# Fitting a minibinder to a ribosomal L18e/L15P domain protein

The binder covered a mostly helical surface on a ribosomal protein L18e/L15P domain-containing protein from Mesangiospermae. At this site, methionine, valine, leucine and alanine side chains lay among glutamates, arginines and smaller polar residues.

Target sequence: MTLLKRYVLRLFISLKYITANVVDRNNGKIVVTASTVEHALKNTLECGRSCNAKAASVVGEVLAMRLRVEGLEHGQGRGIHVDVNKEIEKKGFKNRTKIWAIVNALKSNGIKLILEDEDNTGPESSSRYREGDEFINTKD

Starting binder, 76 residues: QFMRLLEMFYNYGRKQGRPAYLQRVKGFKSRAEAEIEMEKYANAYRELLPNYEIFFEIYPDGDYYAGDVYVRRRPQ

Structure prediction before any mutation:
Amino acid sequence: MTLLKRYVLRLFISLKYITANVVDRNNGKIVVTASTVEHALKNTLECGRSCNAKAASVVGEVLAMRLRVEGLEHGQGRGIHVDVNKEIEKKGFKNRTKIWAIVNALKSNGIKLILEDEDNTGPESSSRYREGDEFINTKD
Amino acid sequence: QFMRLLEMFYNYGRKQGRPAYLQRVKGFKSRAEAEIEMEKYANAYRELLPNYEIFFEIYPDGDYYAGDVYVRRRPQ
Repeated sequence: MTLLKRYVLRLFISLKYITANVVDRNNGKIVVTASTVEHALKNTLECGRSCNAKAASVVGEVLAMRLRVEGLEHGQGRGIHVDVNKEIEKKGFKNRTKIWAIVNALKSNGIKLILEDEDNTGPESSSRYREGDEFINTKD
Repeated sequence: QFMRLLEMFYNYGRKQGRPAYLQRVKGFKSRAEAEIEMEKYANAYRELLPNYEIFFEIYPDGDYYAGDVYVRRRPQ
């Protein structure tokens, strides 16, 4: 069974590290990852004191390169889904700049991102509910 | 494209006396498996970075094998 939202971007952000994962929702596996804890990135980015938006942008660029090597830059036609507002809620508003740095780096490097809930928070919640219900009907 | 990223990795490699490191792949059960898979990674990088030299090295990693992908620009 093929999901309309097959590939999703998940972020993990702290003061000292940034990790971006693309997850295949069909099996729950991480198919591509990039993180400041990797030996090459850790020593290149100098994140020893703290990671900033520049480090986040580099993580996004590395992820984009690896996505293209895996042939997943377009999510096999479905795109890669990310809910930026949900990520900001989970990570805290202070991390908004890092989240957008990752998203923008991916977009700038040829990754087809689907931004599920861009700037509409109140009136658009009913339309998001309707879209989610319609897509979920194919699972039943 | 990826020019700034490659420059960062190249500068790190130069400080270490090594070519620029792009990616490590772990968990191969045999050297033969690693050779096949790392060649696929290298070919994908060659398509993405056609004006660069791409190569890999395979080595034991505990009970498994790992491979590292490197990139090198041509001498002047």

At the start, binder Phe2 and helix 1 faced target residues including Leu41, Val62 and Met65. The binder's first strand met target Arg66, and its helix 2 lay against target Val69 and its neighbors. Each step edited the binder, starting from the best design so far. All structures and outcomes here reflect how a prediction model saw the interface, and none was measured in a lab.

## Step 1: Leu49Phe

Leu49Phe was predicted to boost binding. Leucine in this binder loop had made no consistent contact, whereas phenylalanine rested against target Met65. The larger ring probably reached nonpolar surface that leucine could not. The edit was carried forward.

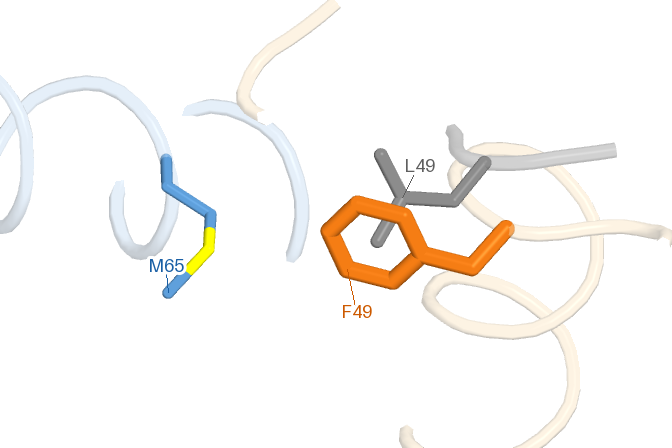
Leu49Phe beside target Met65, with the old side chain gray, the new one orange and the target blue. Only one of the repeated predictions is pictured each time, with dashes for its possible hydrogen bonds; the discussion ignores those that don't recur across predictions.

## Step 2: Gln1Ser/Tyr21Phe

Gln1Ser/Tyr21Phe boosted predicted binding, and both edits were kept. At the binder's N-terminus, serine gave up glutamine's faint contact with target Arg68. In strand 1, Tyr21 had grazed target Glu38 and Arg66, while Phe21 grazed only Arg66. These marginal contacts did not explain the gain, and neither edit was tested alone.

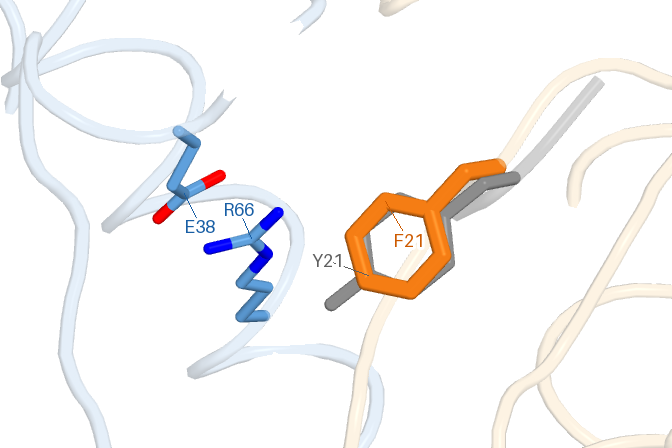
Tyr21Phe with target Glu38 and Arg66.

## Step 3: Phe2Tyr

Phe2Tyr left predicted binding about the same. In the binder's N-terminal loop, either ring sat against target Ala64, Met65 and Asn109, so the site seemed to tolerate an added hydroxyl. Binder Leu48 also gained contact with target Arg68, without evident benefit. Phe2 stayed.

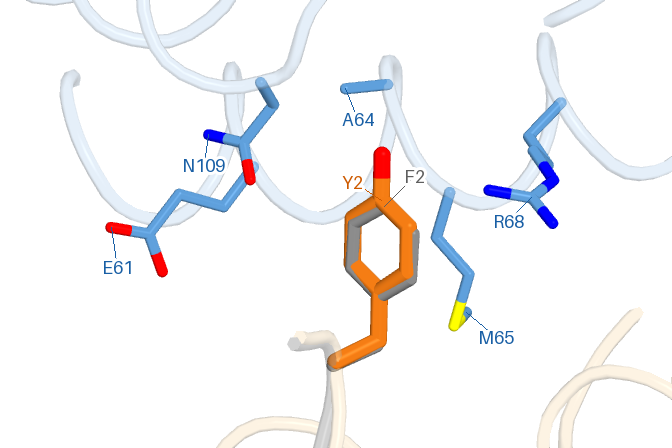
Phe2Tyr near target Ala64, Met65 and Asn109, with the old binder laid onto the new pose.

## Step 4: Leu5Trp/Phe9Trp/Tyr41Val

Leu5Trp/Phe9Trp/Tyr41Val was predicted to diminish binding sharply, and the variant could not be placed reliably on the target. In helix 1, Leu5 had touched target Glu61, Val62 and Met65, and Phe9 had touched target Ala40, Leu41 and Val62. In helix 2, Tyr41 had covered target Val69 and hydrogen-bonded to Glu70. The tryptophans may have crowded the interface, and valine had no hydroxyl for that bond. None of the edits was kept.

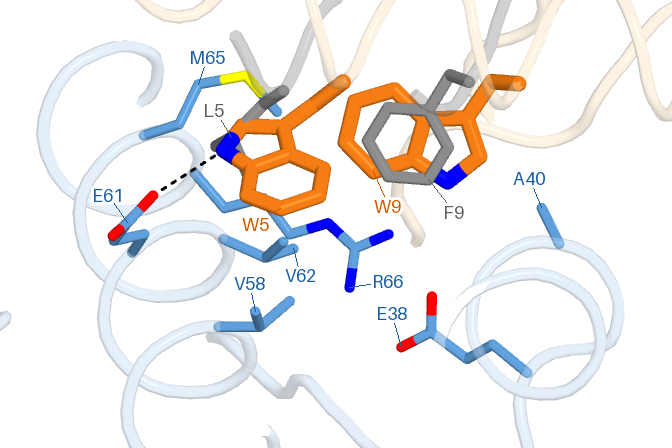
Phe9Trp and Leu5Trp near target Ala40, Glu61, Val62 and Met65.

## Step 5: Leu5Gln/Tyr10Leu/Tyr59Phe

For Leu5Gln/Tyr10Leu/Tyr59Phe, the prediction was a boost in binding. Binder Gln5 still lay against target Glu61 and Val62, trading leucine's Met65 contact for a hydrogen bond to Glu61. Binder positions 10 (helix 1) and 59 (strand 2) had no lasting target contact before or after, and binder Tyr12 lost its hydrogen bond to target Asn43.

An amide pairing with a carboxylate was a plausible source of the gain, although the other edits could have helped through the binder's fold. All three entered the best design so far.

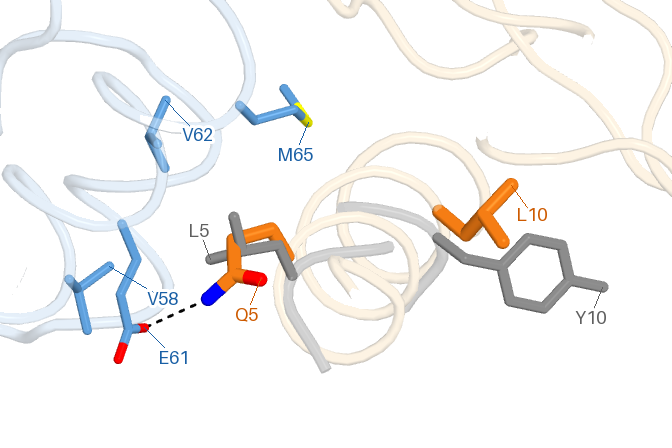
Leu5Gln and Tyr10Leu with target Val58, Glu61, Val62 and Met65.

## Step 6: Phe2Tyr/Tyr45Val

Phe2Tyr/Tyr45Val greatly diminished predicted binding and was dropped. No dependable arrangement of the complex emerged. Because Phe2Tyr alone had been neutral, suspicion fell on Tyr45Val in helix 2. Tyrosine had spanned target Met65 and Val69, and valine, shorter and less suited to a helix, probably could not.

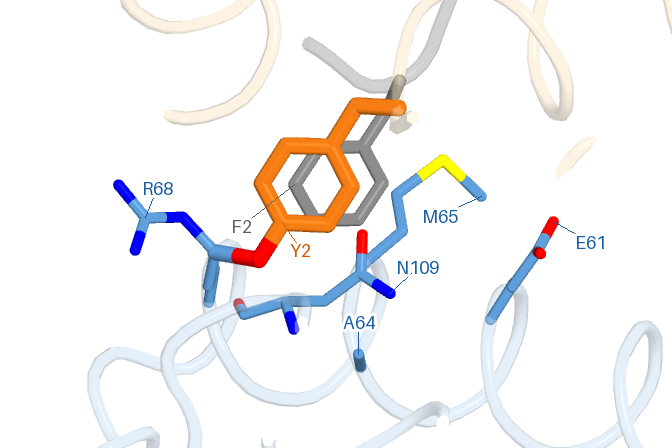
Phe2Tyr among target Ala64, Met65, Arg68 and Asn109.

## Step 7: Phe9Met/Phe49Ile

Phe9Met/Phe49Ile was predicted to diminish binding. Binder Met9 kept target Ala40 but lost Leu41 and Val62, and binder Ile49 only skimmed target Met65. The binder shifted: its Phe2 moved from target Ala64 and Asn109 to Glu61 and Val62, and its Ser1 backbone replaced Gln5 as a hydrogen-bond partner of target Glu61. One or both rings apparently helped hold the earlier position, and both were retained.

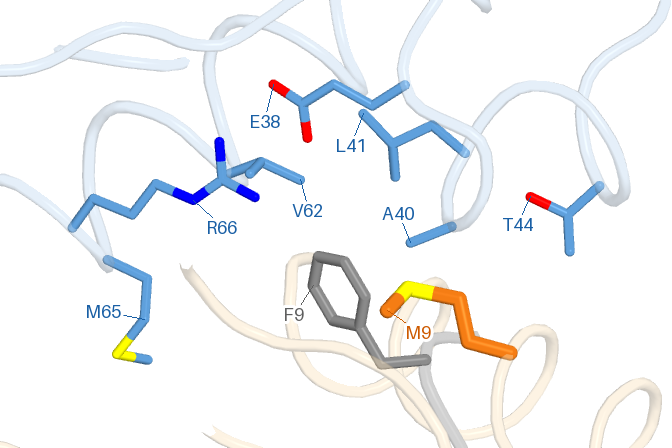
Phe9Met with target Ala40, Leu41 and Val62.

## Step 8: Tyr45Val/Leu48Gln

With Tyr45Val/Leu48Gln in helix 2, predicted binding diminished steeply and the binder's placement became uncertain. Binder Leu48 had only brushed target Met65, Arg68 and Val69, while Tyr45 had sat firmly on Met65 and Val69. A second large loss involving Val45 pointed to the missing ring, though it was never tested alone. The pair was discarded.

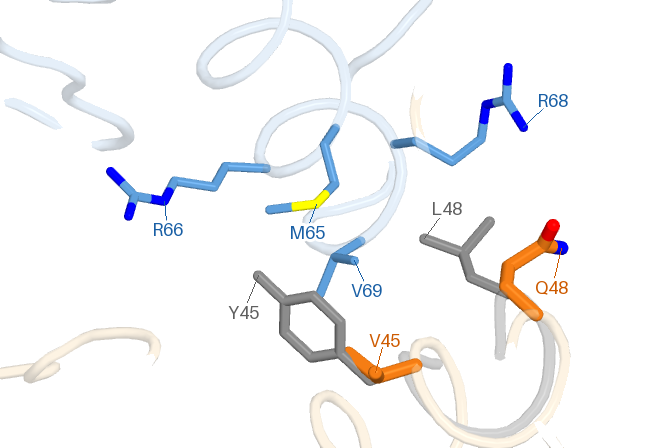
Tyr45Val and Leu48Gln near target Met65, Arg68 and Val69, with the variant laid onto the earlier pose.

## Step 9: Phe2Lys

Phe2Lys alone was predicted to diminish binding severely and was not kept. Lysine lost the ring's contacts with target Ala64, Met65 and Asn109 and found no stable replacement. The binder shifted, and a new hydrogen bond from its Gln23 to target Glu70 did not compensate. A flexible, positive side chain likely suited this largely nonpolar patch poorly, especially near target Arg68.

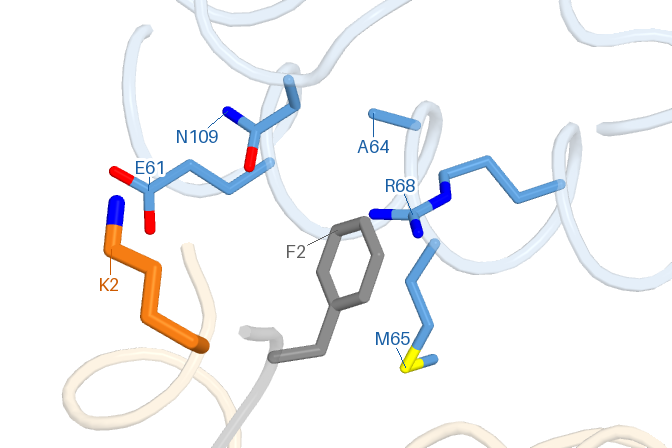
Phe2Lys with target Ala64, Met65, Arg68 and Asn109.

## Step 10: Phe2Val/Tyr45Phe/Phe49Leu

Phe2Val/Tyr45Phe/Phe49Leu strongly diminished predicted binding, leaving no trustworthy model of the complex. All three binder positions had touched target Met65. The edits removed the ring at position 2, removed the hydroxyl at 45 and reversed step 1. Thinner coverage of Met65 was a likely cause, but the hydroxyl's own value remained unknown. The best design so far stood.

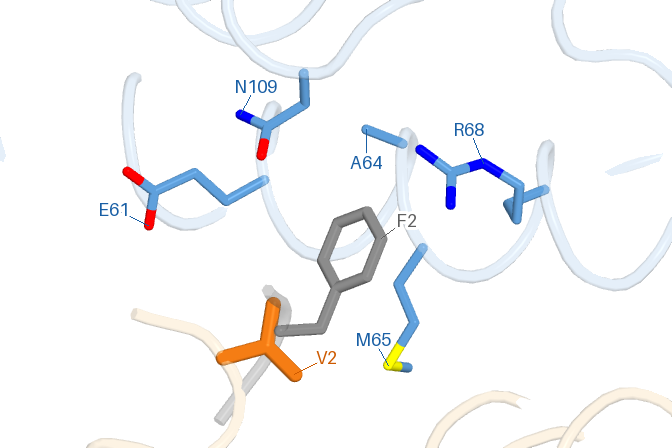
Phe2Val near target Ala64, Met65 and Asn109, with the variant superimposed on the earlier pose.

## Step 11: Met8Lys/Gln23Glu/Arg31Glu

Met8Lys/Gln23Glu/Arg31Glu was predicted to diminish binding greatly, and the variant had no well-defined position. Binder Met8 in helix 1 had nestled against target Leu41, Thr44 and Val58, and Gln23 in strand 1 against target Arg66. Arg31 in helix 2 had lacked a regular target partner. Burying a charge at position 8 may have outweighed any attraction between Glu23 and target Arg66. All three edits were dropped.

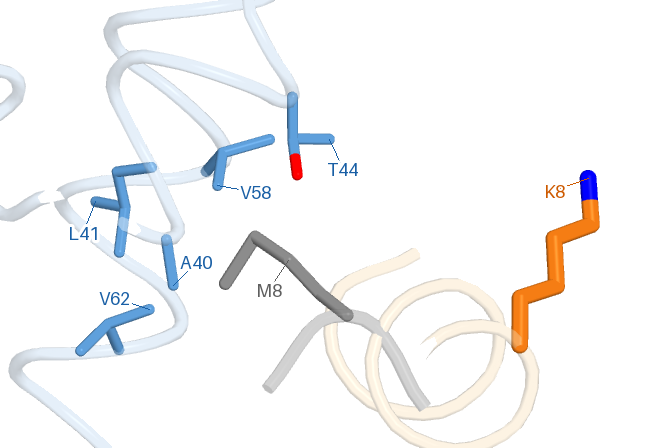
Met8Lys near target Leu41, Thr44 and Val58, with the variant laid onto the earlier pose.

## Step 12: Met8His/Phe9Glu/Ala44Tyr

Met8His/Phe9Glu/Ala44Tyr also diminished predicted binding by a wide margin, with no reliable placement. Histidine and glutamate put polar groups where binder Met8 and Phe9 had covered target Leu41, Val58 and Val62. Tyrosine added bulk where Ala44 in helix 2 had met target Val69. Either mismatch could have hurt, and the set was rejected.

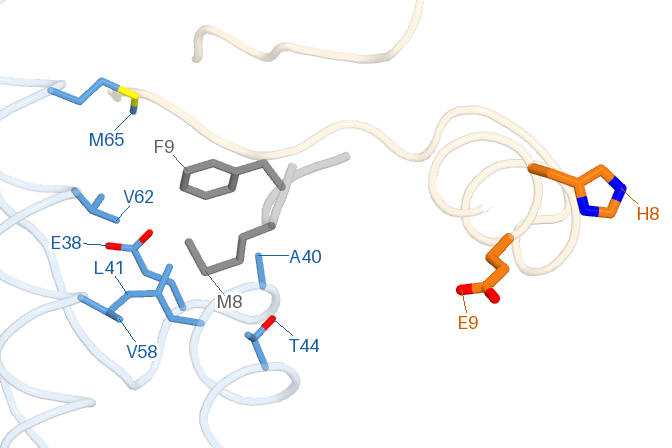
Phe9Glu and Met8His near target Leu41, Val58 and Val62, with the variant overlaid on the earlier pose.

## Step 13: Ala44Gly

Ala44Gly made little difference to predicted binding. Without the methyl group, contact with target Val69 became faint, while binder Phe9 picked up target Met65. The methyl therefore seemed dispensable, but removing it offered no advantage, so Ala44 remained.

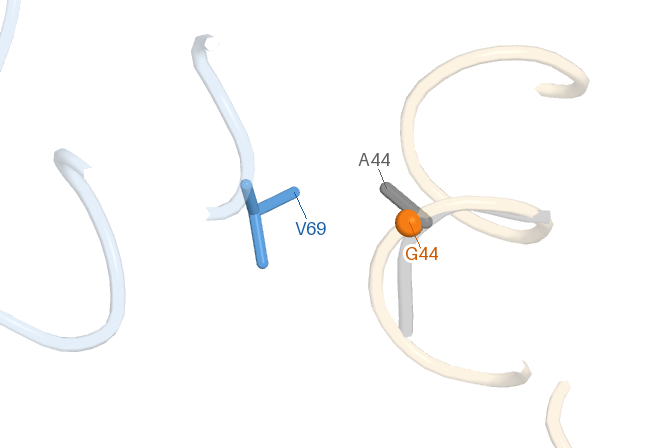
Ala44Gly beside target Val69.

## Step 14: Phe2Leu/Met8Leu/Tyr12Trp

Phe2Leu/Met8Leu/Tyr12Trp was predicted to diminish binding sharply. Binder Leu2 kept target Met65 and formed a backbone hydrogen bond with Asn109, but lost Ala64. Leu8 held none of methionine's contacts. Further along helix 1, Tyr12 had rested on target His39, Ala40 and Asn43, whereas Trp12 merely grazed Thr44.

Binder Gln5 also lost its hydrogen bond to target Glu61 and exchanged Val62 for Val58, while binder Leu22 gained target Met65. Hydrophobic character was apparently not enough without matching shapes. The edits were not kept.

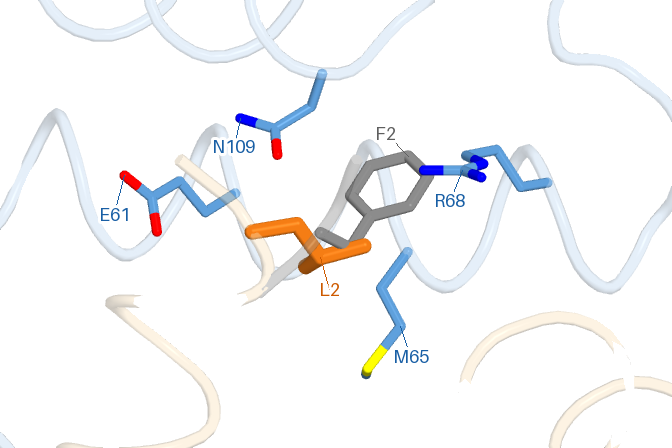
Phe2Leu near target Met65 and Asn109, with the old binder laid onto the new pose.

## Step 15: Phe9Glu/Gln23His

Phe9Glu/Gln23His diminished predicted binding and was set aside. Binder Glu9 left target Ala40, Leu41 and Val62 for light contact with Asn43 and Thr44, as might be expected of a charge avoiding nonpolar surface. Binder His23 kept target Arg66 and added Glu70. Much as in step 7, the binder shifted, its Phe2 slid from target Ala64 and Asn109 toward Val58 and Glu61, and its Gln5 lost the hydrogen bond. That resemblance suggested that Phe9 helped position helix 1.

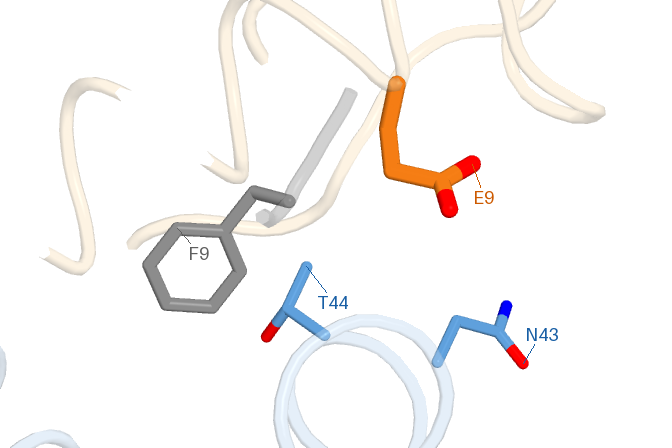
Phe9Glu near target Asn43 and Thr44, with the old binder overlaid on the new pose.

## Step 16: Phe2Lys/Gln5Leu

Phe2Lys/Gln5Leu was predicted to diminish binding heavily. Lys2 again found no steady partner. Binder Leu5 regained target Met65 but gave up the hydrogen bond to Glu61, which formed a salt bridge with binder Arg4. Neither new contact rescued the loss seen with Phe2Lys alone, and both edits were dropped.

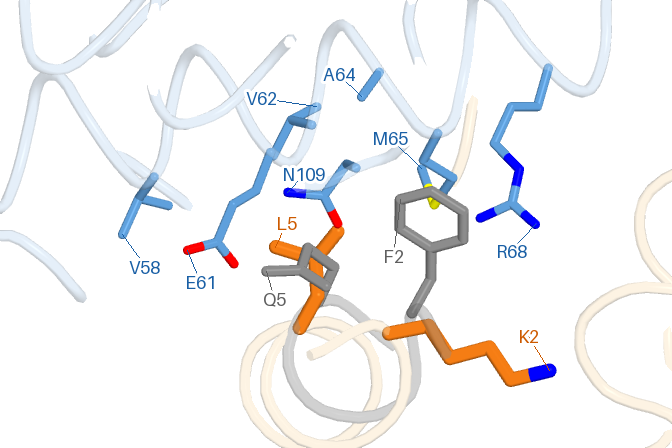
Gln5Leu and Phe2Lys with target Glu61, Val62, Met65 and Asn109.

## The best design and what the target favored

The best design overall came from step 5: SFMRQLEMFLNYGRKQGRPAFLQRVKGFKSRAEAEIEMEKYANAYRELFPNYEIFFEIFPDGDYYAGDVYVRRRPQ

It carried Gln1Ser/Leu5Gln/Tyr10Leu/Tyr21Phe/Leu49Phe/Tyr59Phe. Its interface was modelled with confidence, and it was predicted to bind far better than the start.

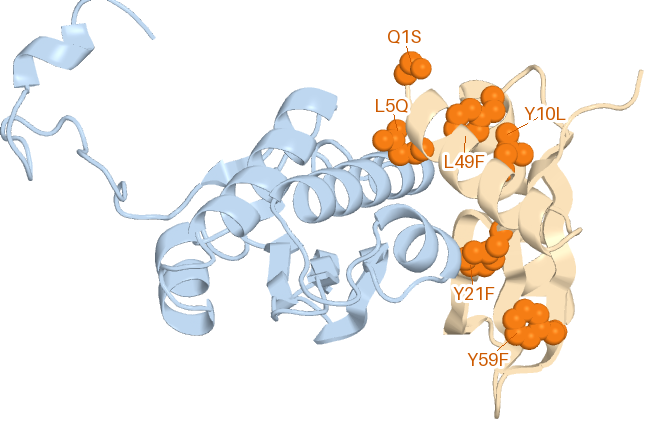
The final complex, with the target pale blue, the binder pale orange and side chains that differ from the start as orange spheres.

The predictions favored aromatic rings around target Met65: phenylalanine or tyrosine at binder position 2, phenylalanine at 49 and, on less direct evidence, tyrosine at 45. Along helix 1, combined edits favored Met8 and Phe9 over the nonpolar patch around target Leu41, Tyr12 beside target His39 and Asn43, and Gln5 within hydrogen-bonding reach of target Glu61. The best design also retained hydrogen bonds from binder Tyr41 to target Glu70 and from the binder's Leu22 backbone to target Arg66. Binder position 44 accepted either alanine or glycine.

The clearest thing to avoid was lysine at binder position 2. With less certainty about the individual edits, the predictions also disfavored charges at 8 and 9, smaller aliphatic replacements for the rings around target Met65, and extra bulk at binder positions 5, 9, 12 and 44.